User: What is the target, and where does the binder sit? Here are the starting sequences.

Target: MSELPRQDLVARARVFSVRLLKVCEGLFRDPGCSRRFVENLAAAGTAIGQNLSEAQSSMSRRQMAQCYRVALRESREARHSLQIVHDLHKGDASEVAWLAGEANEFIAMLVTSVRRLDEPADRDGSLR

Starting nanobody: EVQLQASGGGLVQAGGSLRLSCAASGSVVSFRSTAWYRQSPGKERELVAKSRYGYTEYADSVKGRFTISNDAAKNTVDLQMNSLKPEDTAVYYCNAVVLRGSIDSWYREDVWGQGTQVTVSS

This is the structural model for those sequences.
């Protein structure tokens, strides 16, 4: 049995944002790409990490869950836009695929986390 | 606990087709990736096909003949093998990297299924 290292979500989201913005830089130069579309993609993708970071300093389970709900919405928006970029055959294909995969993983994690935070706390008041 | 079950192997004539399936059971939040590997007697296990959230790659020896795909209704990852050759004879294994955890405790786990024998006769 092997156990992989525990994930730092804020750090992962920062890596995602940097790689996303590099892809967006190329898309901004593409005359076939709507500038508004690329701006919206960049905004959604970078908001994921912003809301995860805010959740880390929340004072309550309710506040944390709300931050995660915003991050979840942003992750879904980013994924949808990245799927469009992929379908248009724009950007570096491997980077777009990596970004879409990370967005899917953020969605999976955030859905589970919001569900757990909406449940009553366990016996010792743990957030789990 | 996560368990993977590979199925669909068998004996087939050269030029024929088989469809392998890899089904997961247990408590999984998400599959980061799924893959098919194969191992012939006396050789190392080799990658055949890999999918990460629908984005695929293939070994050169199987490109154009094999297709990895998802079946959302069955919650499986399938390997369609066409134009089979005797050198495709091997035990085929499915592999997944699964995501586990909640809230601020997340990790990835590498999981392997039992093999399924594929035999291609000339």
């Amino acid at each position: 049995m092997s156990e992989l290292p525990r994930q730092d979500l804020v750090a992962r989201a920062r890596v995602f944002s940097v790689r996303l913005l590099k892809v967006c830089e190329g898309l901004f130069r593409d005359p076939g790409c709507s500038r508004r579309f690329v701006e919206n993609l960049a905004a959604a993708g970078t908001a994921i990490g912003q809301n995860l970071s805010e959740a880390q300093s929340s004072m309550s389970r309710r506040q944390m869950a709300q931050c995660y709900r915003v991050a979840l919405r942003e992750s879904r928006e980013a994924r949808h836009s990245l799927q469009i970029v992929h379908d248009l055959h724009k950007g570096d294909a491997s980077e777009v695929a990596w970004l879409a995969g990370e967005a899917n993983e953020f969605i999976a994690m955030l859905v589970t986390s919001v569900r757990r935070l909406d449940e009553p706390a366990d016996r010792d008041g743990s957030l789990r | 606990e996560v368990q993977l079950q590979a199925s669909g192997g068998g004996l087939v004539q050269a030029g024929g087709s088989l469809r392998l399936s890899c089904a997961a059971s247990g408590s999984v939040v998400s599959f980061r990736s799924t893959a098919w590997y194969r191992q012939s007697p006396g050789k190392e296990r080799e990658l055949v096909a890999k999918s990460r959230y629908g984005y695929t790659e293939y070994a050169d020896s199987v490109k154009g003949r094999f297709t990895i795909s998802n079946d959302a209704a069955k919650n499986t990852v399938d390997l369609q093998m066409n134009s089979l050759k005797p050198e495709d004879t091997a035990v085929y294994y499915c592999n997944a990297v699964v995501l586990r955890g909640s809230i601020d405790s997340w990790y990835r786990e590498d999981v392997w299924g039992q093999g399924t024998q594929v035999t291609v006769s000339s």

Reply: The target is a four helix bundle protein from Luteitalea. The site covers a helical face, roughly from target H86 to L117, and the nearby N-terminal segment. Numbering is sequential along each chain, not an antibody scheme. All structures and outcomes here are computed rather than measured.

User: What does the binder mutation Y55K do?

Reply: It is predicted to destabilize the complex. Y55, in CDR2, rests against target H86, A97 and A100. The variant has no reliable placement, but a charged lysine plausibly suits this largely nonpolar patch less well than a ring.

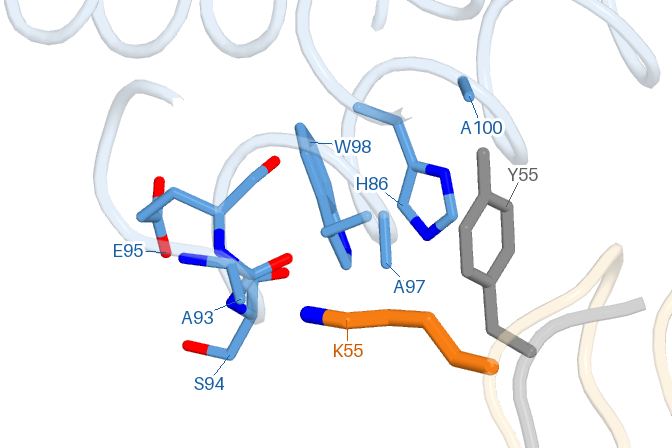
Y55K overlaid on the earlier pose near target H86, A97 and A100, with the old side chain gray, the new one orange and target residues blue. In every panel, a dashed line is a polar contact in that particular model; a bond that most other predictions lack is treated as absent in the text.

User: How about V29M in CDR1?

Reply: This is also predicted to destabilize the complex. V29 nestles against target A108 and T112. Methionine's position is uncertain, though it may be too long for a spot that accommodates compact valine.

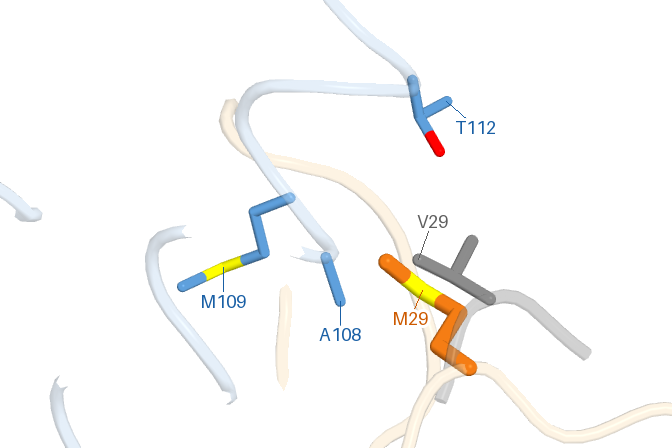
V29M near target A108, M109 and T112.

User: And Y55I together with E109Y?

Reply: The pair is predicted to destabilize the complex. It replaces the ring beside target H86, A97 and A100, plus a CDR3 glutamate that grazes target S2 and L4. The new contacts are unresolved, and neither mutation can be blamed individually.

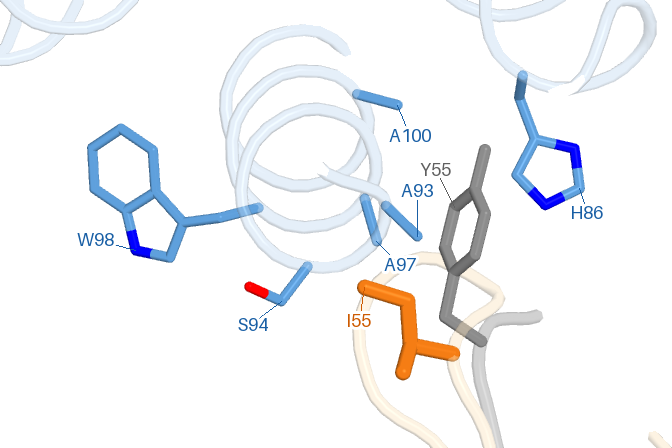
Y55I overlaid on the earlier pose near target H86, A97 and A100.

User: What happens with R108M in CDR3?

Reply: The prediction is a destabilized complex. R108 touches target L4 and forms a salt bridge with target E105, but lies near the like-charged target R12. Methionine removes both attraction and repulsion, and no dependable pose shows what it offers instead.

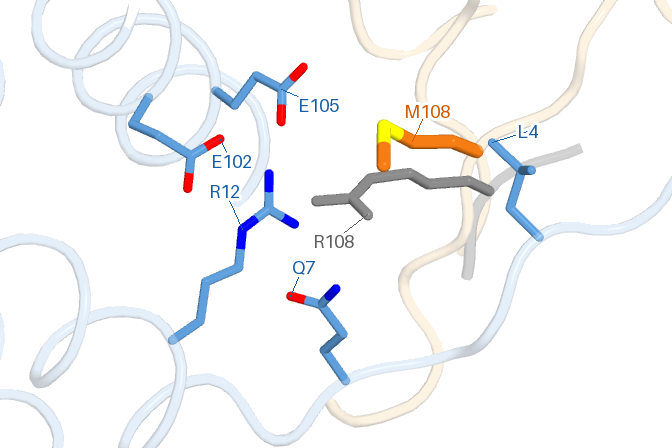
R108M near target L4, R12 and E105.

User: What about Y55E with E109K?

Reply: Together they are predicted to destabilize the complex, and the binder's placement is unclear. Reversing the charge near target L4 clouds the cause. Still, every variant replacing Y55 has fared worse, suggesting its ring matters here.

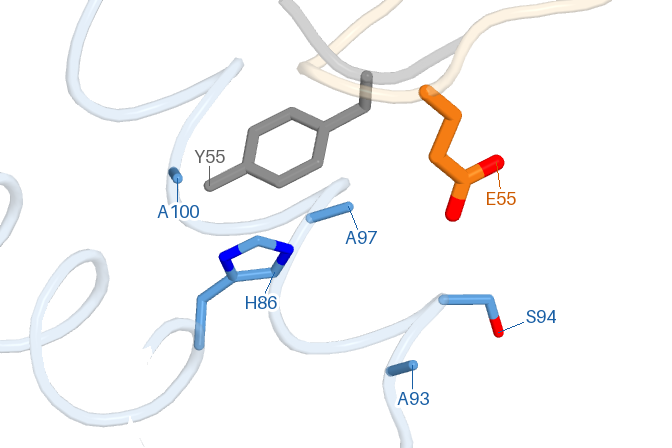
Y55E near target H86, A97 and A100.

User: How do S30D and Y53L fare together?

Reply: They are predicted to destabilize the complex. Binder S30 only brushes target A108, while Y53 lies across target G101, N104 and E105. An added negative charge near an acidic surface or the lost ring could be responsible, but the uncertain structure cannot separate them.

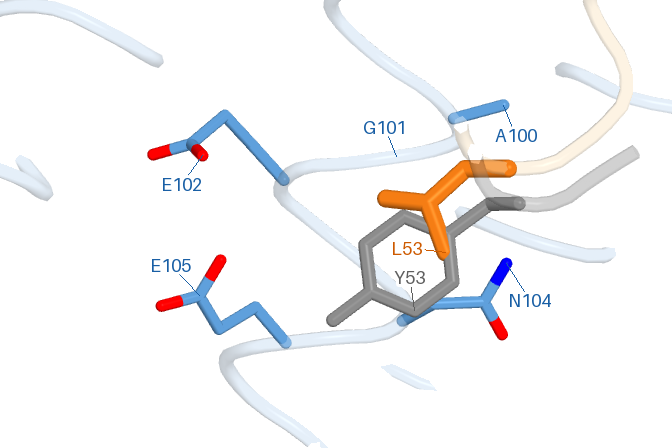
Y53L overlaid on the earlier pose near target G101, N104 and E105.

User: And L99K in CDR3?

Reply: Lysine there is predicted to destabilize the complex. Binder L99 leans on target E105 and M109. Lysine might in principle pair with the glutamate, yet no trustworthy pose emerges, so leucine's hydrophobic contact may matter more.

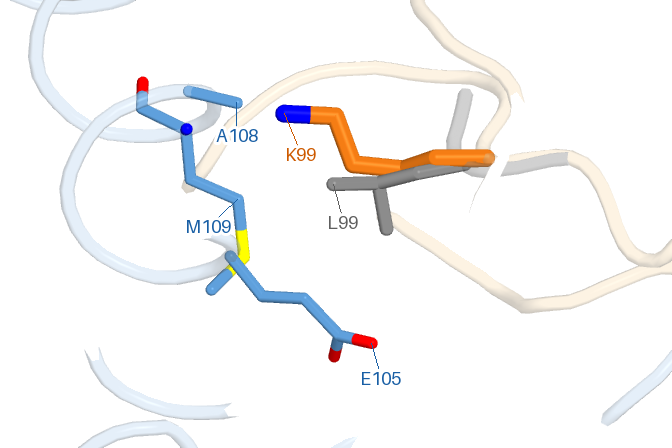
L99K near target E105, A108 and M109.

User: What does R108I do?

Reply: It is predicted to stabilize the complex greatly, and replaces the starting design as the incumbent. I108 settles against target Q7, giving up arginine's contact with target L4, its salt bridge to E105 and its proximity to R12. Binder Y107 now meets target L4, P5 and R6, while binder R52 loses its contacts with target W98, G101 and E102.

Relieving repulsion is unlikely to be the whole story, because methionine also removes the charge. Isoleucine's branched shape may help seat CDR3 against the N-terminal segment.

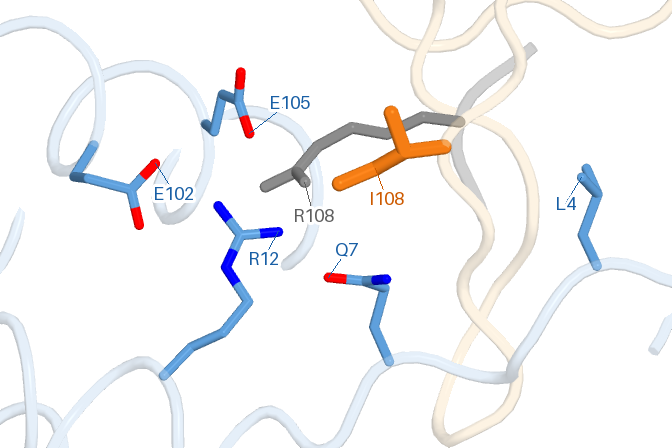
R108I near target L4, Q7, R12 and E105.

User: What about adding G54I in CDR2?

Reply: G54I is predicted to stabilize the complex and joins the incumbent. Glycine makes no consistent contact, whereas isoleucine reaches target H86, A97 and A100, probably covering that patch with useful nonpolar bulk. Binder R52 also gains salt bridges to target E102 and E105, and binder Y53 reaches target R79.

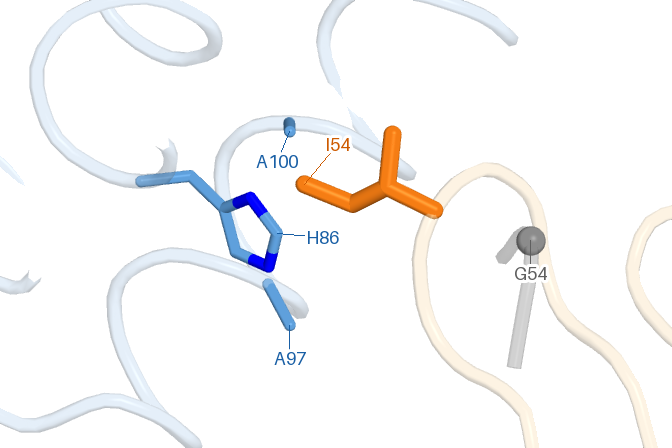
G54I near target H86, A97 and A100.

User: And D104E in CDR3?

Reply: Predicted stability is essentially unchanged, so the incumbent stays. Both residues form a backbone hydrogen bond to target R6. The longer glutamate adds contact with target M64 and a salt bridge to the terminal R128, but these bring no evident gain.

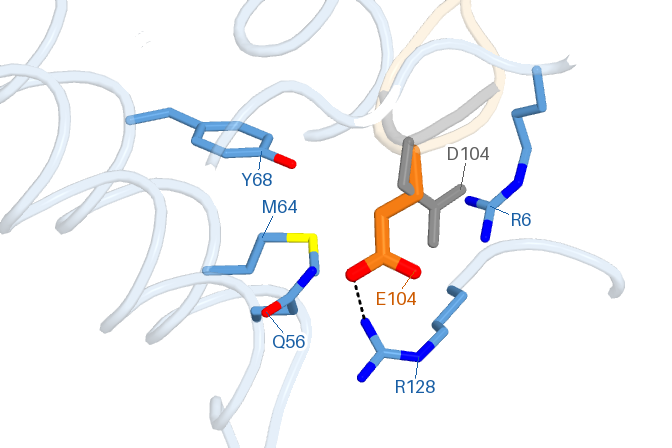
D104E near target R6, M64 and R128.

User: What if D104E comes with S30M?

Reply: This combination is predicted to stabilize the complex, and both mutations enter the incumbent. Where serine only skims target A108, M30 lies against target E105 and A108. Binder E104 keeps the backbone bond to target R6 and touches M64. Since D104E alone is neutral, methionine's added contact is the likelier source, though the two could cooperate.

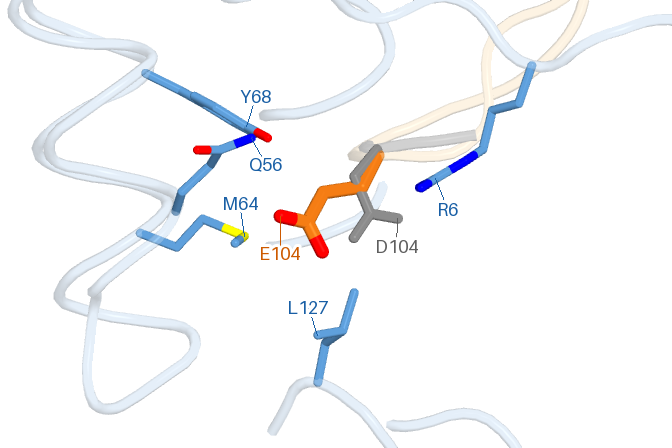
D104E near target R6, M64 and L127.

User: How does Y53K fare?

Reply: It is predicted to destabilize the complex severely. In the incumbent, Y53 spans target R79, A100, G101 and N104. Glycine leaves a flat stretch of helix that a ring can cover. Lysine, whose placement is uncertain, lacks that face and could be repelled by target R79.

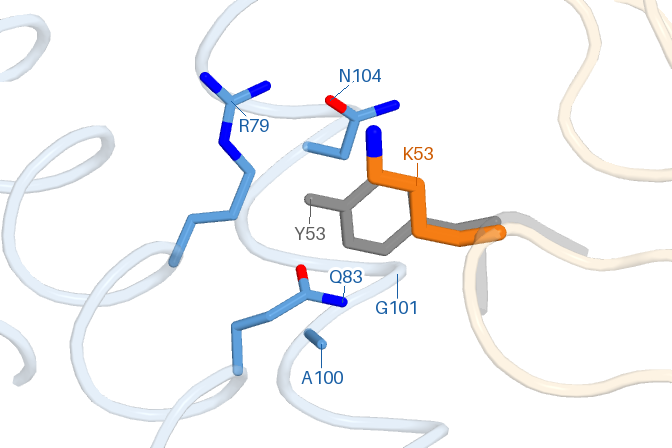
Y53K near target R79, A100, G101 and N104.

User: And S105E in the binder's CDR3?

Reply: The complex is predicted to be about as stable as before, and the mutation is not kept. Serine scarcely reaches target R6, while glutamate forms a salt bridge with it. The cost of shedding water may offset that attraction.

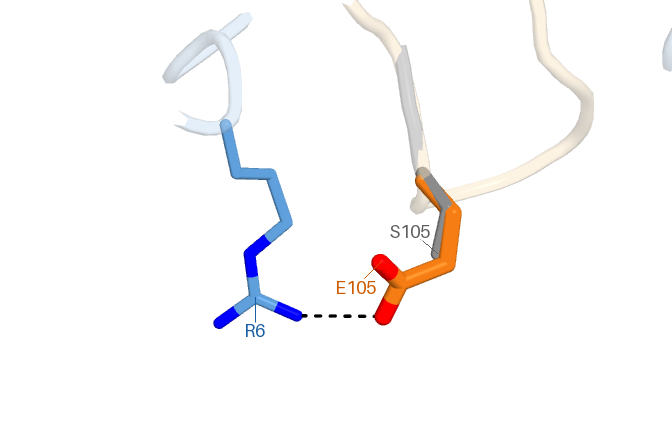
S105E beside target R6.

User: What does Y53L do on its own?

Reply: A strongly destabilized complex is predicted. Leucine has no well-defined position to compare with tyrosine's spread over target R79, A100, G101 and N104. Hydrophobicity alone thus seems insufficient, and the ring's breadth or its hydroxyl may be needed.

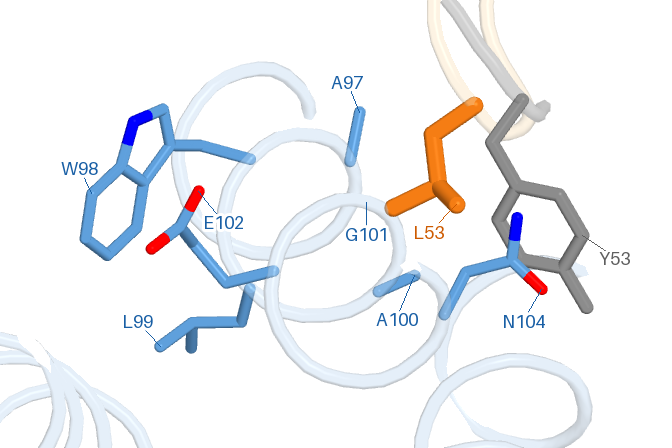
Y53L overlaid on the earlier pose near target A100, G101 and N104.

User: How about Y107V in CDR3?

Reply: It makes little predicted difference, and the incumbent keeps tyrosine. Valine retains contact with target L4 and R6 but loses P5, and binder E104 slips away from target M64. A smaller nonpolar side chain apparently suffices here.

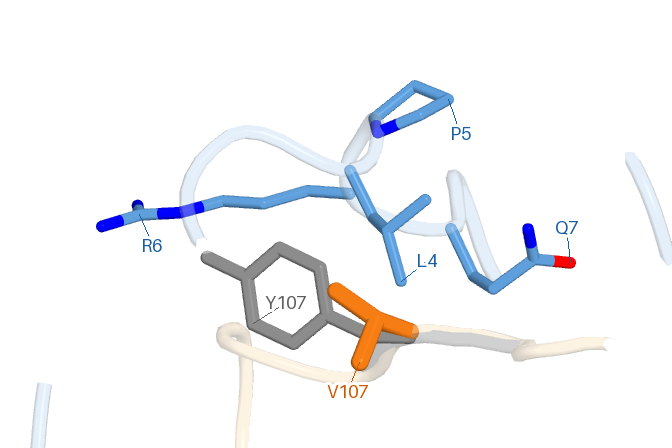
Y107V near target L4, P5 and R6.

User: And Y53H with I54K?

Reply: The pair is predicted to destabilize the complex sharply. It shrinks the ring over target G101 and puts a charge where I54 meets target H86, A97 and A100. Either could hurt, and the unsettled pose leaves their shares unknown.

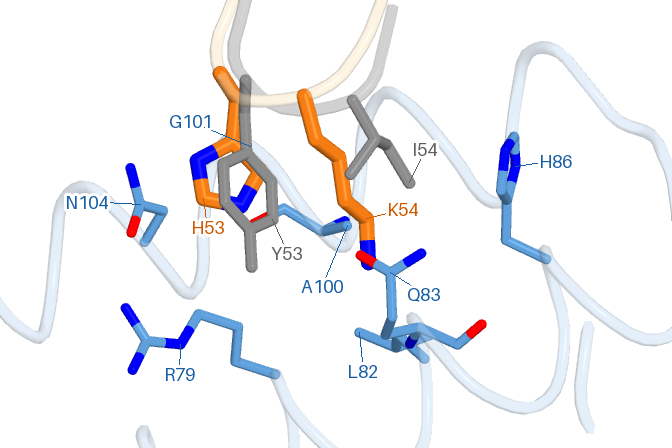
Y53H and I54K overlaid on the earlier pose near target R79, H86, A100 and G101.

User: What about Y53P?

Reply: Proline is predicted to destabilize the complex heavily. No credible arrangement emerges, but it probably cannot cover the stretch from target R79 to N104 as tyrosine does, and it may also distort CDR2.

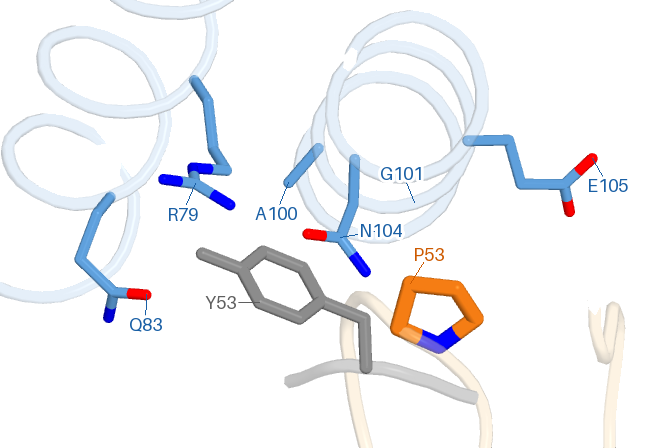
Y53P near target R79, A100, G101 and N104.

User: Which design is best overall?

Reply: The incumbent, carrying S30M, G54I, D104E and R108I. It is predicted to form a far more stable complex than the start, with a confidently modelled interface, though whether it really binds is unknown.

Final nanobody: EVQLQASGGGLVQAGGSLRLSCAASGSVVMFRSTAWYRQSPGKERELVAKSRYIYTEYADSVKGRFTISNDAAKNTVDLQMNSLKPEDTAVYYCNAVVLRGSIESWYIEDVWGQGTQVTVSS

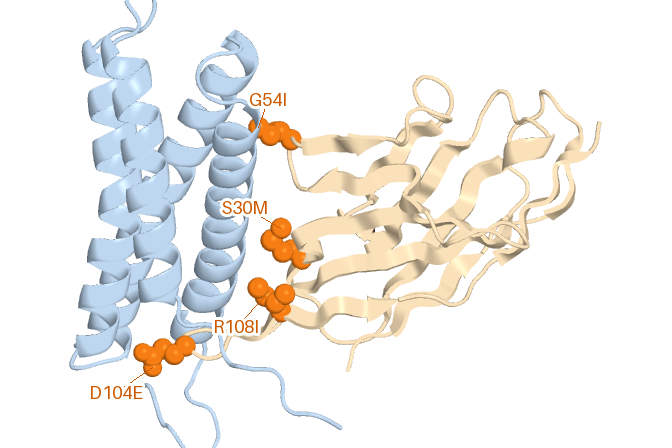
The whole final complex, with the target pale blue, the binder pale orange and side chains differing from the start as orange spheres.

User: So what does this target want from a binder?

Reply: The predictions favor nonpolar coverage of its helical face. In the binder, that means tyrosine at 53 over target G101, isoleucine at 54 against target H86, A97 and A100, and tyrosine at 55 beside target A97. They also favor compact V29 and probably the longer M30 around target A108, and L99 against target M109. Near target Q7, position 108 does best with isoleucine, while 107 tolerates tyrosine or valine.

Other modelled anchors go untested by mutation. Binder R32 and R52 pair with target E102 and E105. Binder I103 forms a backbone hydrogen bond to target S113 and touches R116 and L117, while binder W106 bonds to the backbone of target Q7 and contacts L9, M109 and T112.

The predictions argue against replacing Y53, putting lysine at 55 or 99, or using methionine at 29 or 108. Extra salt bridges to target R6 or R128 bring no predicted gain by themselves, so well-fitted nonpolar side chains look the better investment.